The target is bacterial uracil-DNA glycosylase.

Target sequence: MNLEIHESWKPYLEAEFKKDYFKNLIAFVSKEYKDSKCFPPEEAIFNAFNYCHFNDVKVVIIGQDPYHDHGQANGLCFSVADGVKHPPSLVNIFKEIETDLSIPYPESGNLERWAKQGVLLLNATLTVRAHEAASHQKQGWETFTDAVIKAVSDNKEDVIFLLWGGGFAKRRLN

Starting binder, a 70-residue minibinder: VIKLPAPNPRRLAYRIMRRNYARYLEIFPIALREDFELSPGEEIGVMYRERGHLYLIHITKDGSERYRLD

A model of the two together, with the target as the first chain:
């Protein structure tokens, strides 16, 4: 499994790649992608990091897990690929944008445009088995995404975190 | 972790997110508006640093609280 991450993240995340939990996680995910249909496409798993470089991060959004239906997930939380029907959660978001900002409902559900402006759009778990929501939870992705949140929060002063998934808010209280 | 008095932590979270507004503001305000209903078991955290301290506003269907984490 080829998981490339932009060089700006390496000083903060290389230690995680060497840990046993991460090696076990990648073994699990590699087997899942071999034996079943999984999302997002393998090359898109780290898209959040490749569209939003460490030095550019202004906002971190943590969603739950990727969309689990064919053609939806593109490696950015809440985002769908160009031309894909907007899922209910994204429709609700875009309707609120239209109302709150008095701008037209966005045509594209592809949130690369947010990522390129400094929004790290990261799911709590970065992979999912087709049609089986939460199927890759508690395999180590949450430990990895906790480390990402910590790296950003420890090394940048002006970043705001919106934590939706994976119990991240609750763990911070403990 | 220190629980802080805050008369409307959810509205404070909304204002903090909006203060950082750019083309991506829309996703933050929606989940933090008072009229947006959270599902049972759903939780949202807004974590931010201000004057050197790390804060968390924790929002559930039952209410919201503001904490200082350090």
């Amino acid at each position: 499994m080829n998981l490339e991450i932009h060089e700006s993240w390496k000083p903060y995340l290389e230690a995680e790649f060497k840990k046993d939990y991460f090696k076990n996680l990648i073994a699990f995910v590699s087997k899942e992608y071999k034996d079943s249909k999984c999302f997002p496409p393998e090359e898109a798993i780290f898209n959040a990091f490749n569209y939003c470089h460490f030095n550019d991060v202004k906002v971190v959004i943590i969603g739950q897990d990727p969309y689990h239906d064919h053609g939806q997930a593109n490696g950015l939380c809440f985002s769908v690929a160009d031309g894909v029907k907007h899922p209910p959660s994204l429709v609700n978001i875009f309707k609120e944008i239209e109302t709150d900002l008095s701008i037209p409902y966005p045509e594209s559900g592809n949130l690369e445009r947010w990522a390129k402006q400094g929004v790290l759009l990261l799911n709590a778990t970065l992979t999912v088995r087709a049609h089986e929501a939460a199927s890759h939870q508690k395999q180590g992705w949450e430990t990895f995404t906790d480390a990402v949140i910590k790296a950003v929060s420890d090394n940048k002063e002006d970043v705001i975190f919106l934590l939706w998934g994976g119990g991240f808010a609750k763990r911070r209280l403990n | 972790v220190i629980k802080l008095p805050a008369p409307n932590p959810r509205r404070l979270a909304y204002r903090i997110m909006r203060r950082n507004y750019a083309r991506y503001l829309e996703i933050f305000p929606i989940a933090l508006r008072e009229d947006f209903e959270l599902s049972p078991g759903e939780e949202i955290g807004v974590m931010y640093r201000e004057r050197g301290h790390l804060y968390l506003i924790h929002i559930t269907k039952d209410g919201s609280e503001r904490y200082r984490l350090d």

Every structure and binding effect described here is a computed prediction, and none has been measured.

Step 1 makes two swaps in a binder loop, F28E and R33M. F28 rests against target I61 and L162, and R33 forms a salt bridge with target E96. The pair is predicted to be damaging and is dropped. E28 lands beside the like-charged target D100, while M33 only grazes E96. Lost hydrophobic contact, charge repulsion and the missing salt bridge could each contribute.

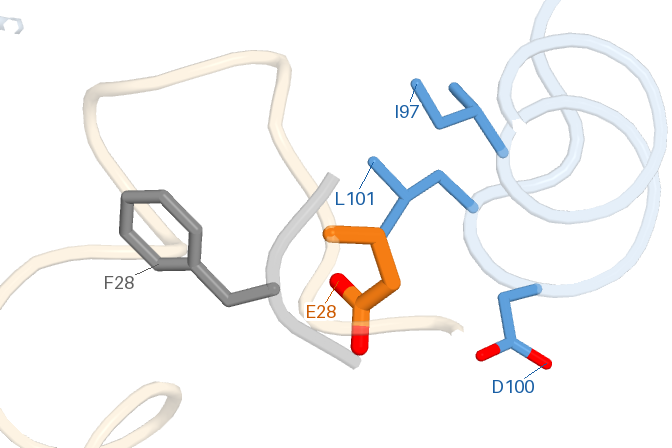
F28E near target I97, D100 and L101, with the old binder overlaid on the new pose; in close-ups, old side chains are gray, new ones orange and target residues blue. The close-ups each come from a single predicted structure, whose polar contacts are dashed; the description keeps to bonds found in a majority of the models.

Step 2 tries Y21K in the binder's helix, where the tyrosine makes no consistent contact with the target. The swap is predicted to be tolerated, with no real gain, so the starting sequence remains the working design. K21 also stays clear of the target, which probably explains the indifference, although binder F28 picks up target W114.

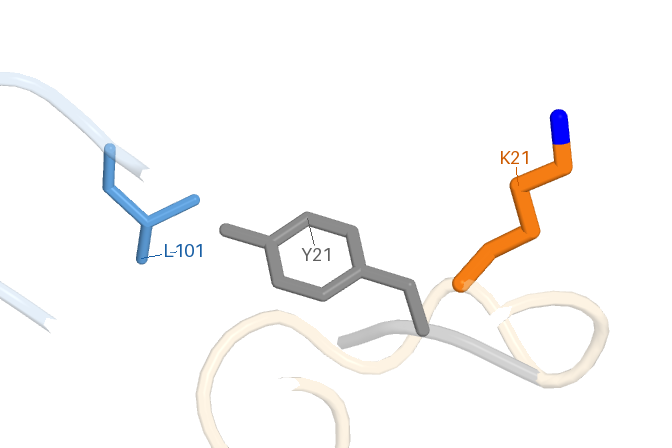
Y21K with target L101.

Step 3 is V46R, in the binder's first strand. The valine only brushes target I160, F161 and L162. The variant comes out far behind in the prediction, and no reliable bound structure emerges. Binder G45 and M47, on either side, hydrogen-bond to the target backbone, so a long, charged side chain between them may disrupt the strand pairing.

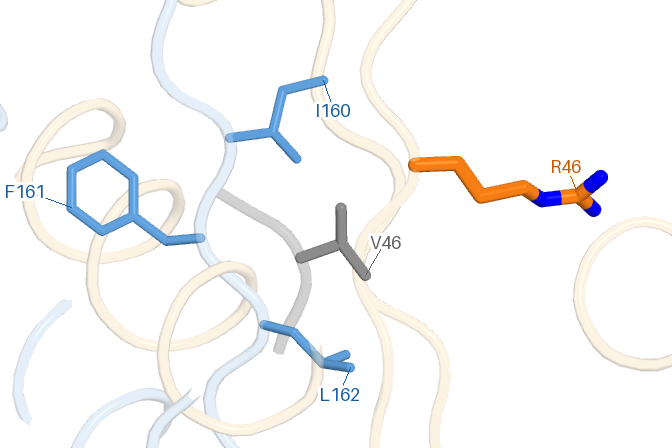
V46R overlaid on the earlier design's pose, with target I160, F161 and L162.

Step 4 combines Y24F, E26A and G45A. Y24 and E26 both lie against target W114, and G45 makes a backbone hydrogen bond with target L163. The set is predicted to be advantageous and becomes the working design. F24 shifts to target K58 and V59, A26 stays on W114, and A45 keeps the backbone bond while also nestling against L163. Binder M47 gains target F168, though binder Y14 loses its hydrogen bond to target D100. Shedding polar groups and adding a methyl plausibly suits this hydrophobic surface, but no single swap can take the credit.

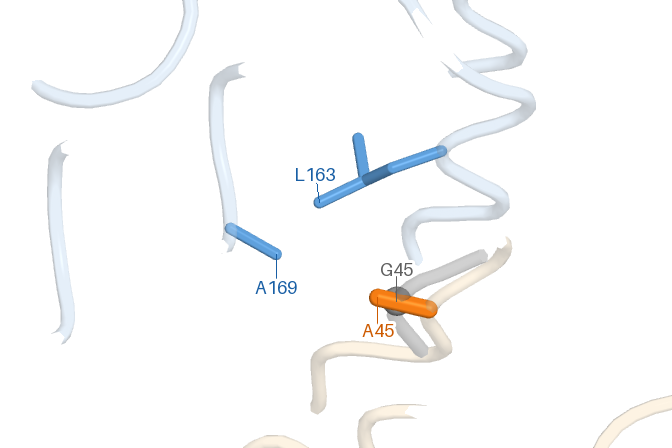
G45A with target L163 and A169.

Step 5 introduces Y48R, further along the first strand, where the tyrosine lightly touches target V159 and I160. This is predicted to be severely damaging, and the binder cannot be placed with confidence. The faint contacts do not explain so large an effect; the ring may help support the binder's own fold.

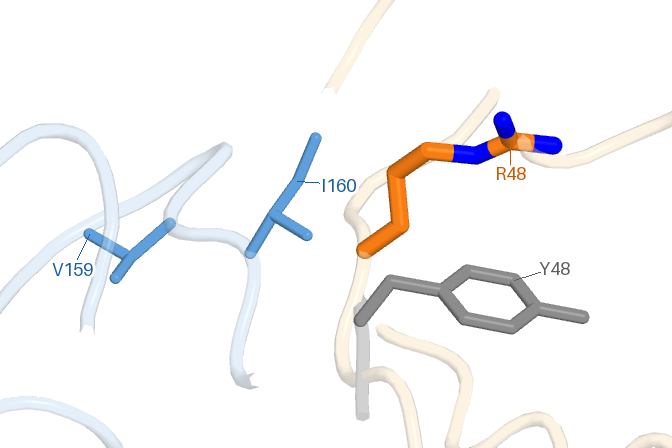
Y48R with target V159 and I160.

Step 6 pairs M17Y with R33N. M17 reaches from the helix to target I160 and L162, and R33 still holds its salt bridge to target E96. The pair comes out behind in the prediction and is set aside. Y17 finds no lasting partner, N33 only skims target E96 and D100, and binder N20 loses target I160. The rigid ring may fit less well than flexible methionine, and asparagine lacks arginine's reach and charge. Either could account for the decline.

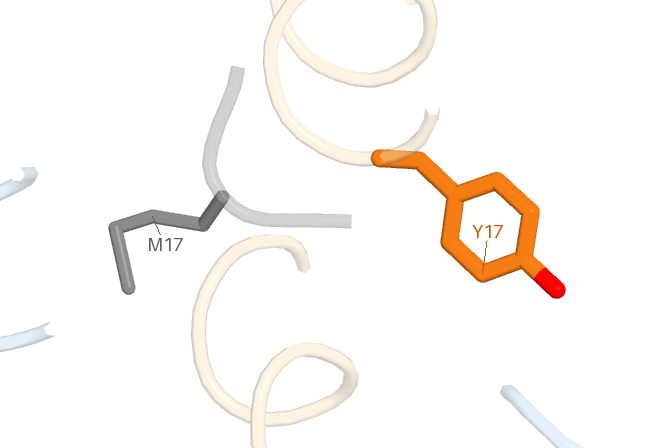
M17Y, with the old binder overlaid on the new pose and no target residue near enough to draw.

Step 7 makes the single swap L25G, just past the helix, where the leucine leans on target L101. The change is predicted to be advantageous and joins the working design. G25 hardly touches the target, grazing only W114, but binder Y14 regains its hydrogen bond to target D100 and binder R33 lies more closely against target E96. Binder N20 leaves target I160. The benefit is probably indirect, with glycine letting the loop turn in a way that seats other residues better.

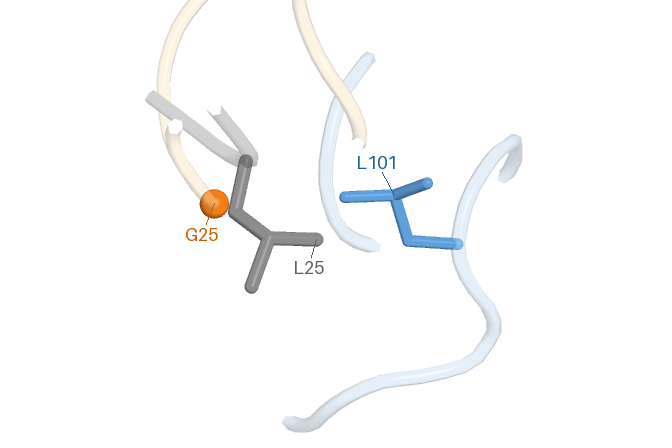
L25G with target L101.

Step 8 tests I30A in the same loop. The isoleucine contacts target N92 and E96. The variant comes out level in the prediction, so the working design keeps I30. A30 still meets E96 but no longer N92, and binder A26 slips off target W114. A large hydrophobic side chain apparently adds little against these polar partners.

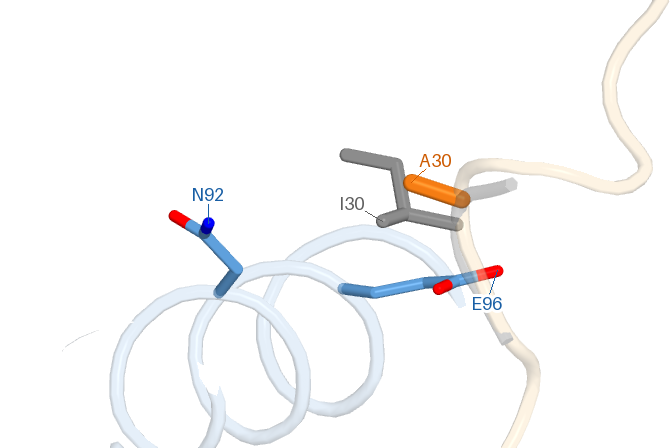
I30A with target N92 and E96.

Step 9 returns to binder position 46 with V46S. As before, the valine sits at the fringe of target I160, F161 and L162. The swap is predicted to be highly damaging, leaving no trustworthy model of the complex. Serine is small, so excess bulk cannot be the whole problem at this position. Both replacements remove a hydrophobic, beta-branched residue that is well suited to holding a strand in shape.

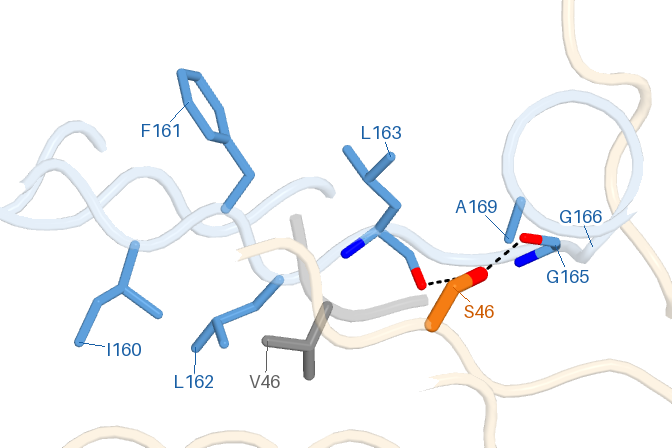
V46S with target I160, F161, L162, L163, G165, G166 and A169.

Step 10 combines V46A with L54M. V46 has the same light contacts, and L54, in the second strand, sits against target S153. The variant falls far behind in the prediction, without a dependable binding position. L54M may share the blame, but the result fits the earlier swaps at 46 and suggests that a small nonpolar residue cannot stand in for valine either.

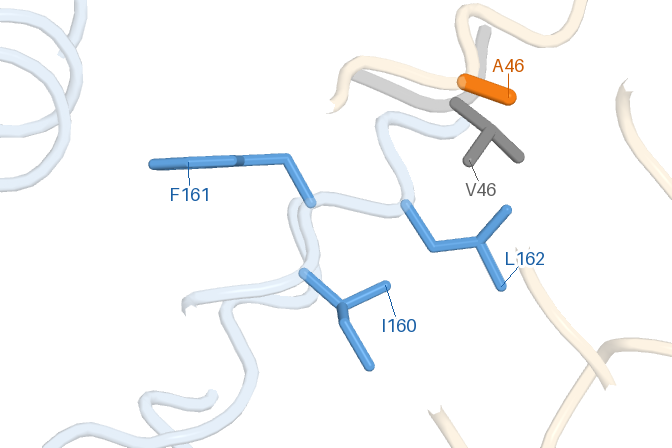
V46A with target I160, F161 and L162.

Step 11 brings together M17A, R23Q and M47E. M17 contacts target I160 and L162, while R23 just reaches target K58 and Q117. M47 hydrogen-bonds to the backbone of target F161 and lays its side chain against F161 and F168. The combination is predicted to be severely damaging, and the placement of the binder becomes uncertain. Burying glutamate among aromatic rings would be costly, and alanine at 17 would give up hydrophobic contact, but these effects cannot be separated here.

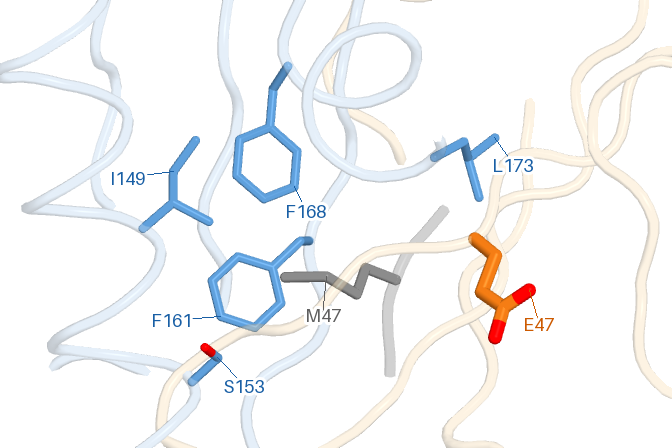
M47E overlaid on the earlier design's pose, with target I149, S153, F161, F168 and L173.

Step 12 pairs Y21M with I30A. In the current working design, Y21 hydrogen-bonds to target D100 and lies against D100 and L101, while I30 touches target N92 and E96. The pair comes out ahead in the prediction, and both swaps are carried forward. M21 turns to target V59, and A30 keeps E96. Binder F24 gains target Q117 and V119, and binder N20 returns to target I160. Since I30A alone made no difference on this same background, Y21M is the likely source of the gain. A flexible, nonpolar side chain may let the helix settle onto the target's hydrophobic strands, in a way that lysine did not on the starting design.

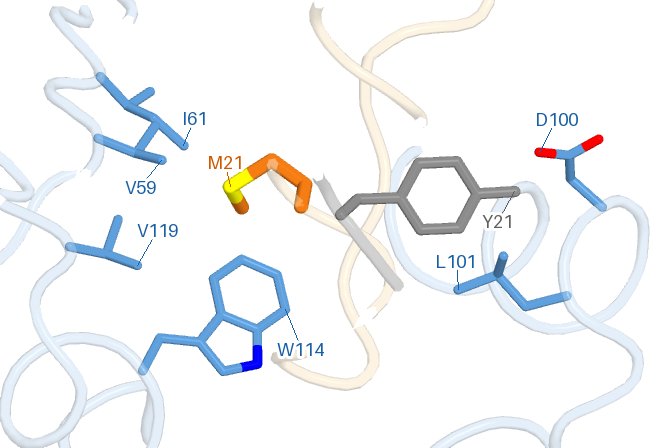
Y21M with target V59, I61, D100, L101, W114 and V119.

Step 13 makes the swaps A6V, I57T and K61S. None of the original residues has a persistent contact with the target. Together they are predicted to be strongly damaging and are discarded. The new residues also stay off the target, yet binder F24 loses target Q117 and V119, and binder I27 loses target L101. The effect appears indirect. A more polar residue at 57, in the second strand, might weaken the binder's core, though the contacts do not establish a cause.

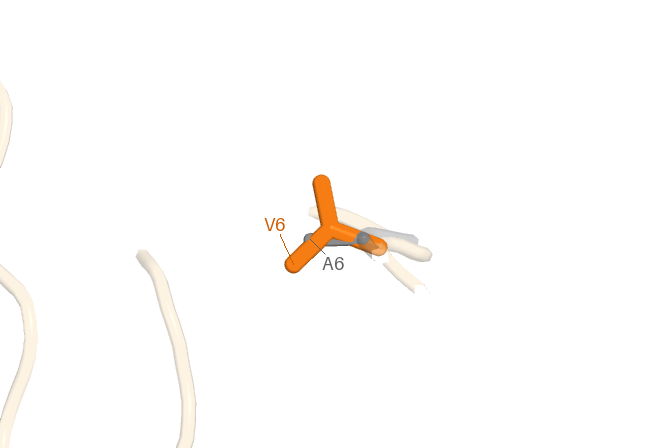
A6V, with no target residue near enough to draw.

Step 14 tries N20Y in the helix, where the asparagine rests on target I160. The variant comes out far behind in the prediction. Y20 still meets I160, and binder V46 and H58 even gain contacts with target I160 and A169, respectively. These changes do not explain the loss, although the large ring may be hard to accommodate between the helix and the target.

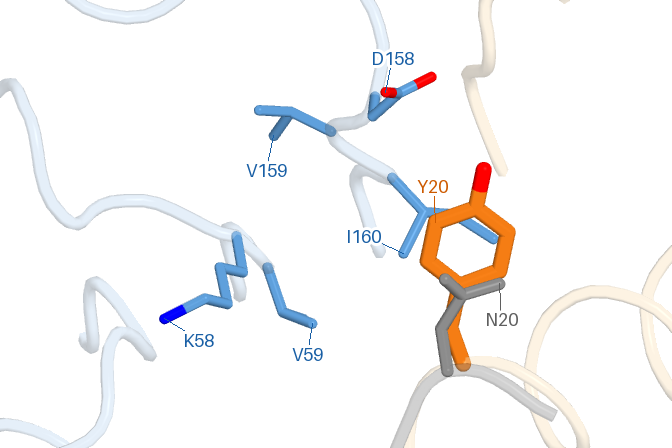
N20Y with target K58, V59, D158, V159 and I160.

Step 15 combines N20Y with Y48R. N20 lies on target I160, and Y48 grazes target V159 and I160. This pairing is also predicted to be very damaging. Y20 reaches target V59 and I160 and hydrogen-bonds to the backbone of D158, while R48 lies along D158 and I160. Binder R49 adds a salt bridge to target D154, but binder I27 and E43 lose target L101 and K170, respectively. Each swap has already fared badly alone, and the new polar bonds evidently do not compensate.

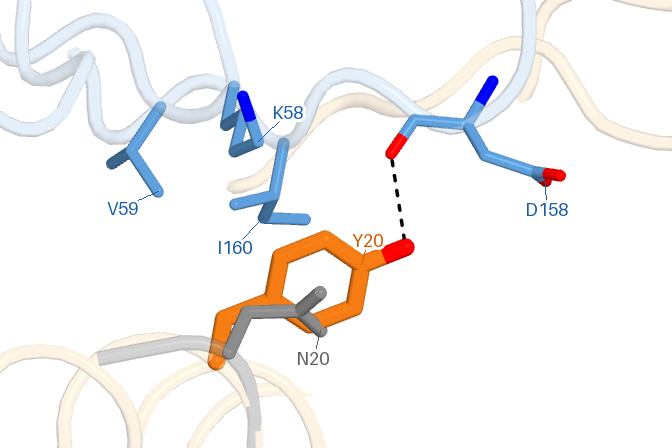
N20Y with target K58, V59, D158 and I160.

Step 16 tests A31L with I57T. Neither A31, in the loop, nor I57 regularly touches the target in the working design. The variant lands far behind in the prediction. L31 reaches target L162 and W164, and T57 remains out of contact, while binder A26, I27 and E43 lose target W114, D100 and K170, respectively. Leucine may displace the loop as it wedges in. However, I57T also appears in step 13, making it a suspect in both results, though it is never tested alone.

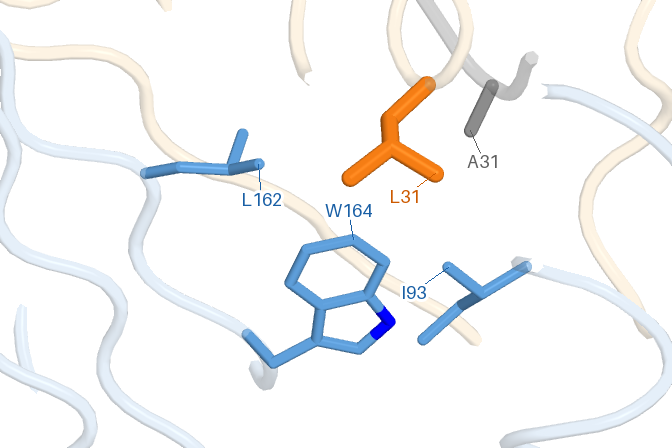
A31L near target I93, L162 and W164, with the old binder overlaid on the new pose.

Step 17 combines V1W, M47S and R49N. V1 skims target R172 and L173, M47 sits against target F161 and F168, and R49 hydrogen-bonds to the backbone of target S153 while lying along E157. The set is predicted to be severely damaging and yields no credible bound structure. Shorter side chains at 47 and 49 would probably strip support from the paired strand, though the bulky tryptophan at the terminus may also contribute.

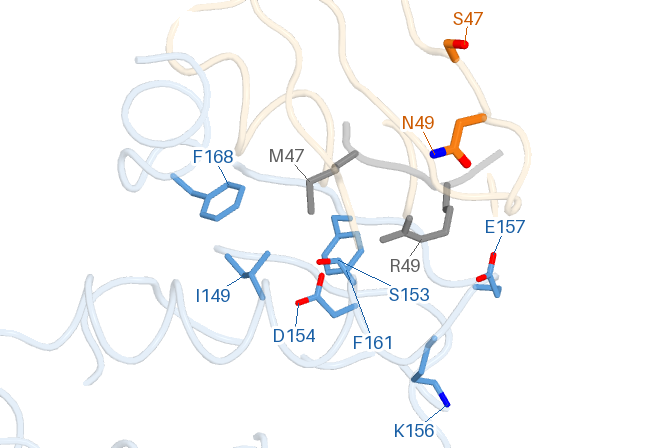
M47S and R49N overlaid on the earlier design's pose, with target I149, S153, D154, K156, E157, F161 and F168.

The best design overall is the working design from step 12, carrying Y21M, Y24F, L25G, E26A, I30A and G45A. It comes out far ahead of the start in the prediction, and its interface is modelled with confidence.

Final binder: VIKLPAPNPRRLAYRIMRRNMARFGAIFPAALREDFELSPGEEIAVMYRERGHLYLIHITKDGSERYRLD

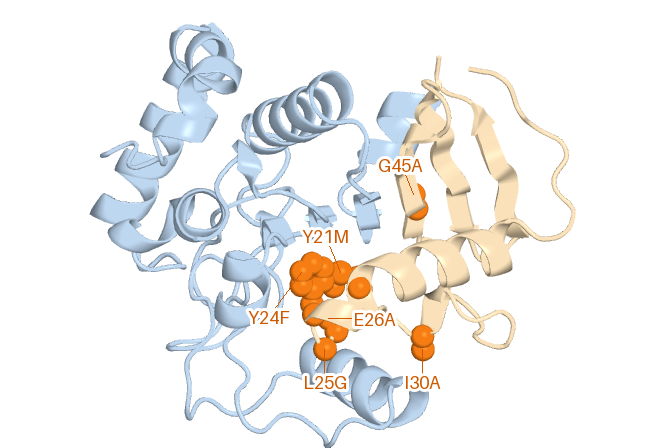
The whole final complex, with the target pale blue, the binder pale orange and side chains that differ from the start shown as orange spheres.

For this target, the predictions favor a binder strand that pairs with the backbone of target F161 and L163 through binder A45 and M47. Nonpolar side chains cover the surrounding surface: binder I44 on target L162 and W164, M47 on target F161 and F168, and L56 on target A169 and L173. Binder R49 secures the strand's far end at target S153. V46 and Y48 are best retained despite their light contacts.

On the binder's helix, the predictions favor flexible methionines at 17 and 21, facing target L162 and V59, a compact residue at 20, and phenylalanine at 24 near target K58, Q117 and V119. The following loop does well with glycine at 25, small residues at 26 and 30, and hydrophobic F28 against target L162. Binder R18 and R33 supply positive charge for target D100 and E96, although their individual contributions are not isolated.

The predictions argue against replacing binder V46 with a small or charged residue, or putting tyrosine at 20 or arginine at 48. With less certainty, because these swaps come in groups, they also disfavor an acid at 28, polar residues at 47, loss of R33 and threonine at 57. Added contacts alone are a poor guide here, since several variants gain them and still come out far behind in the prediction.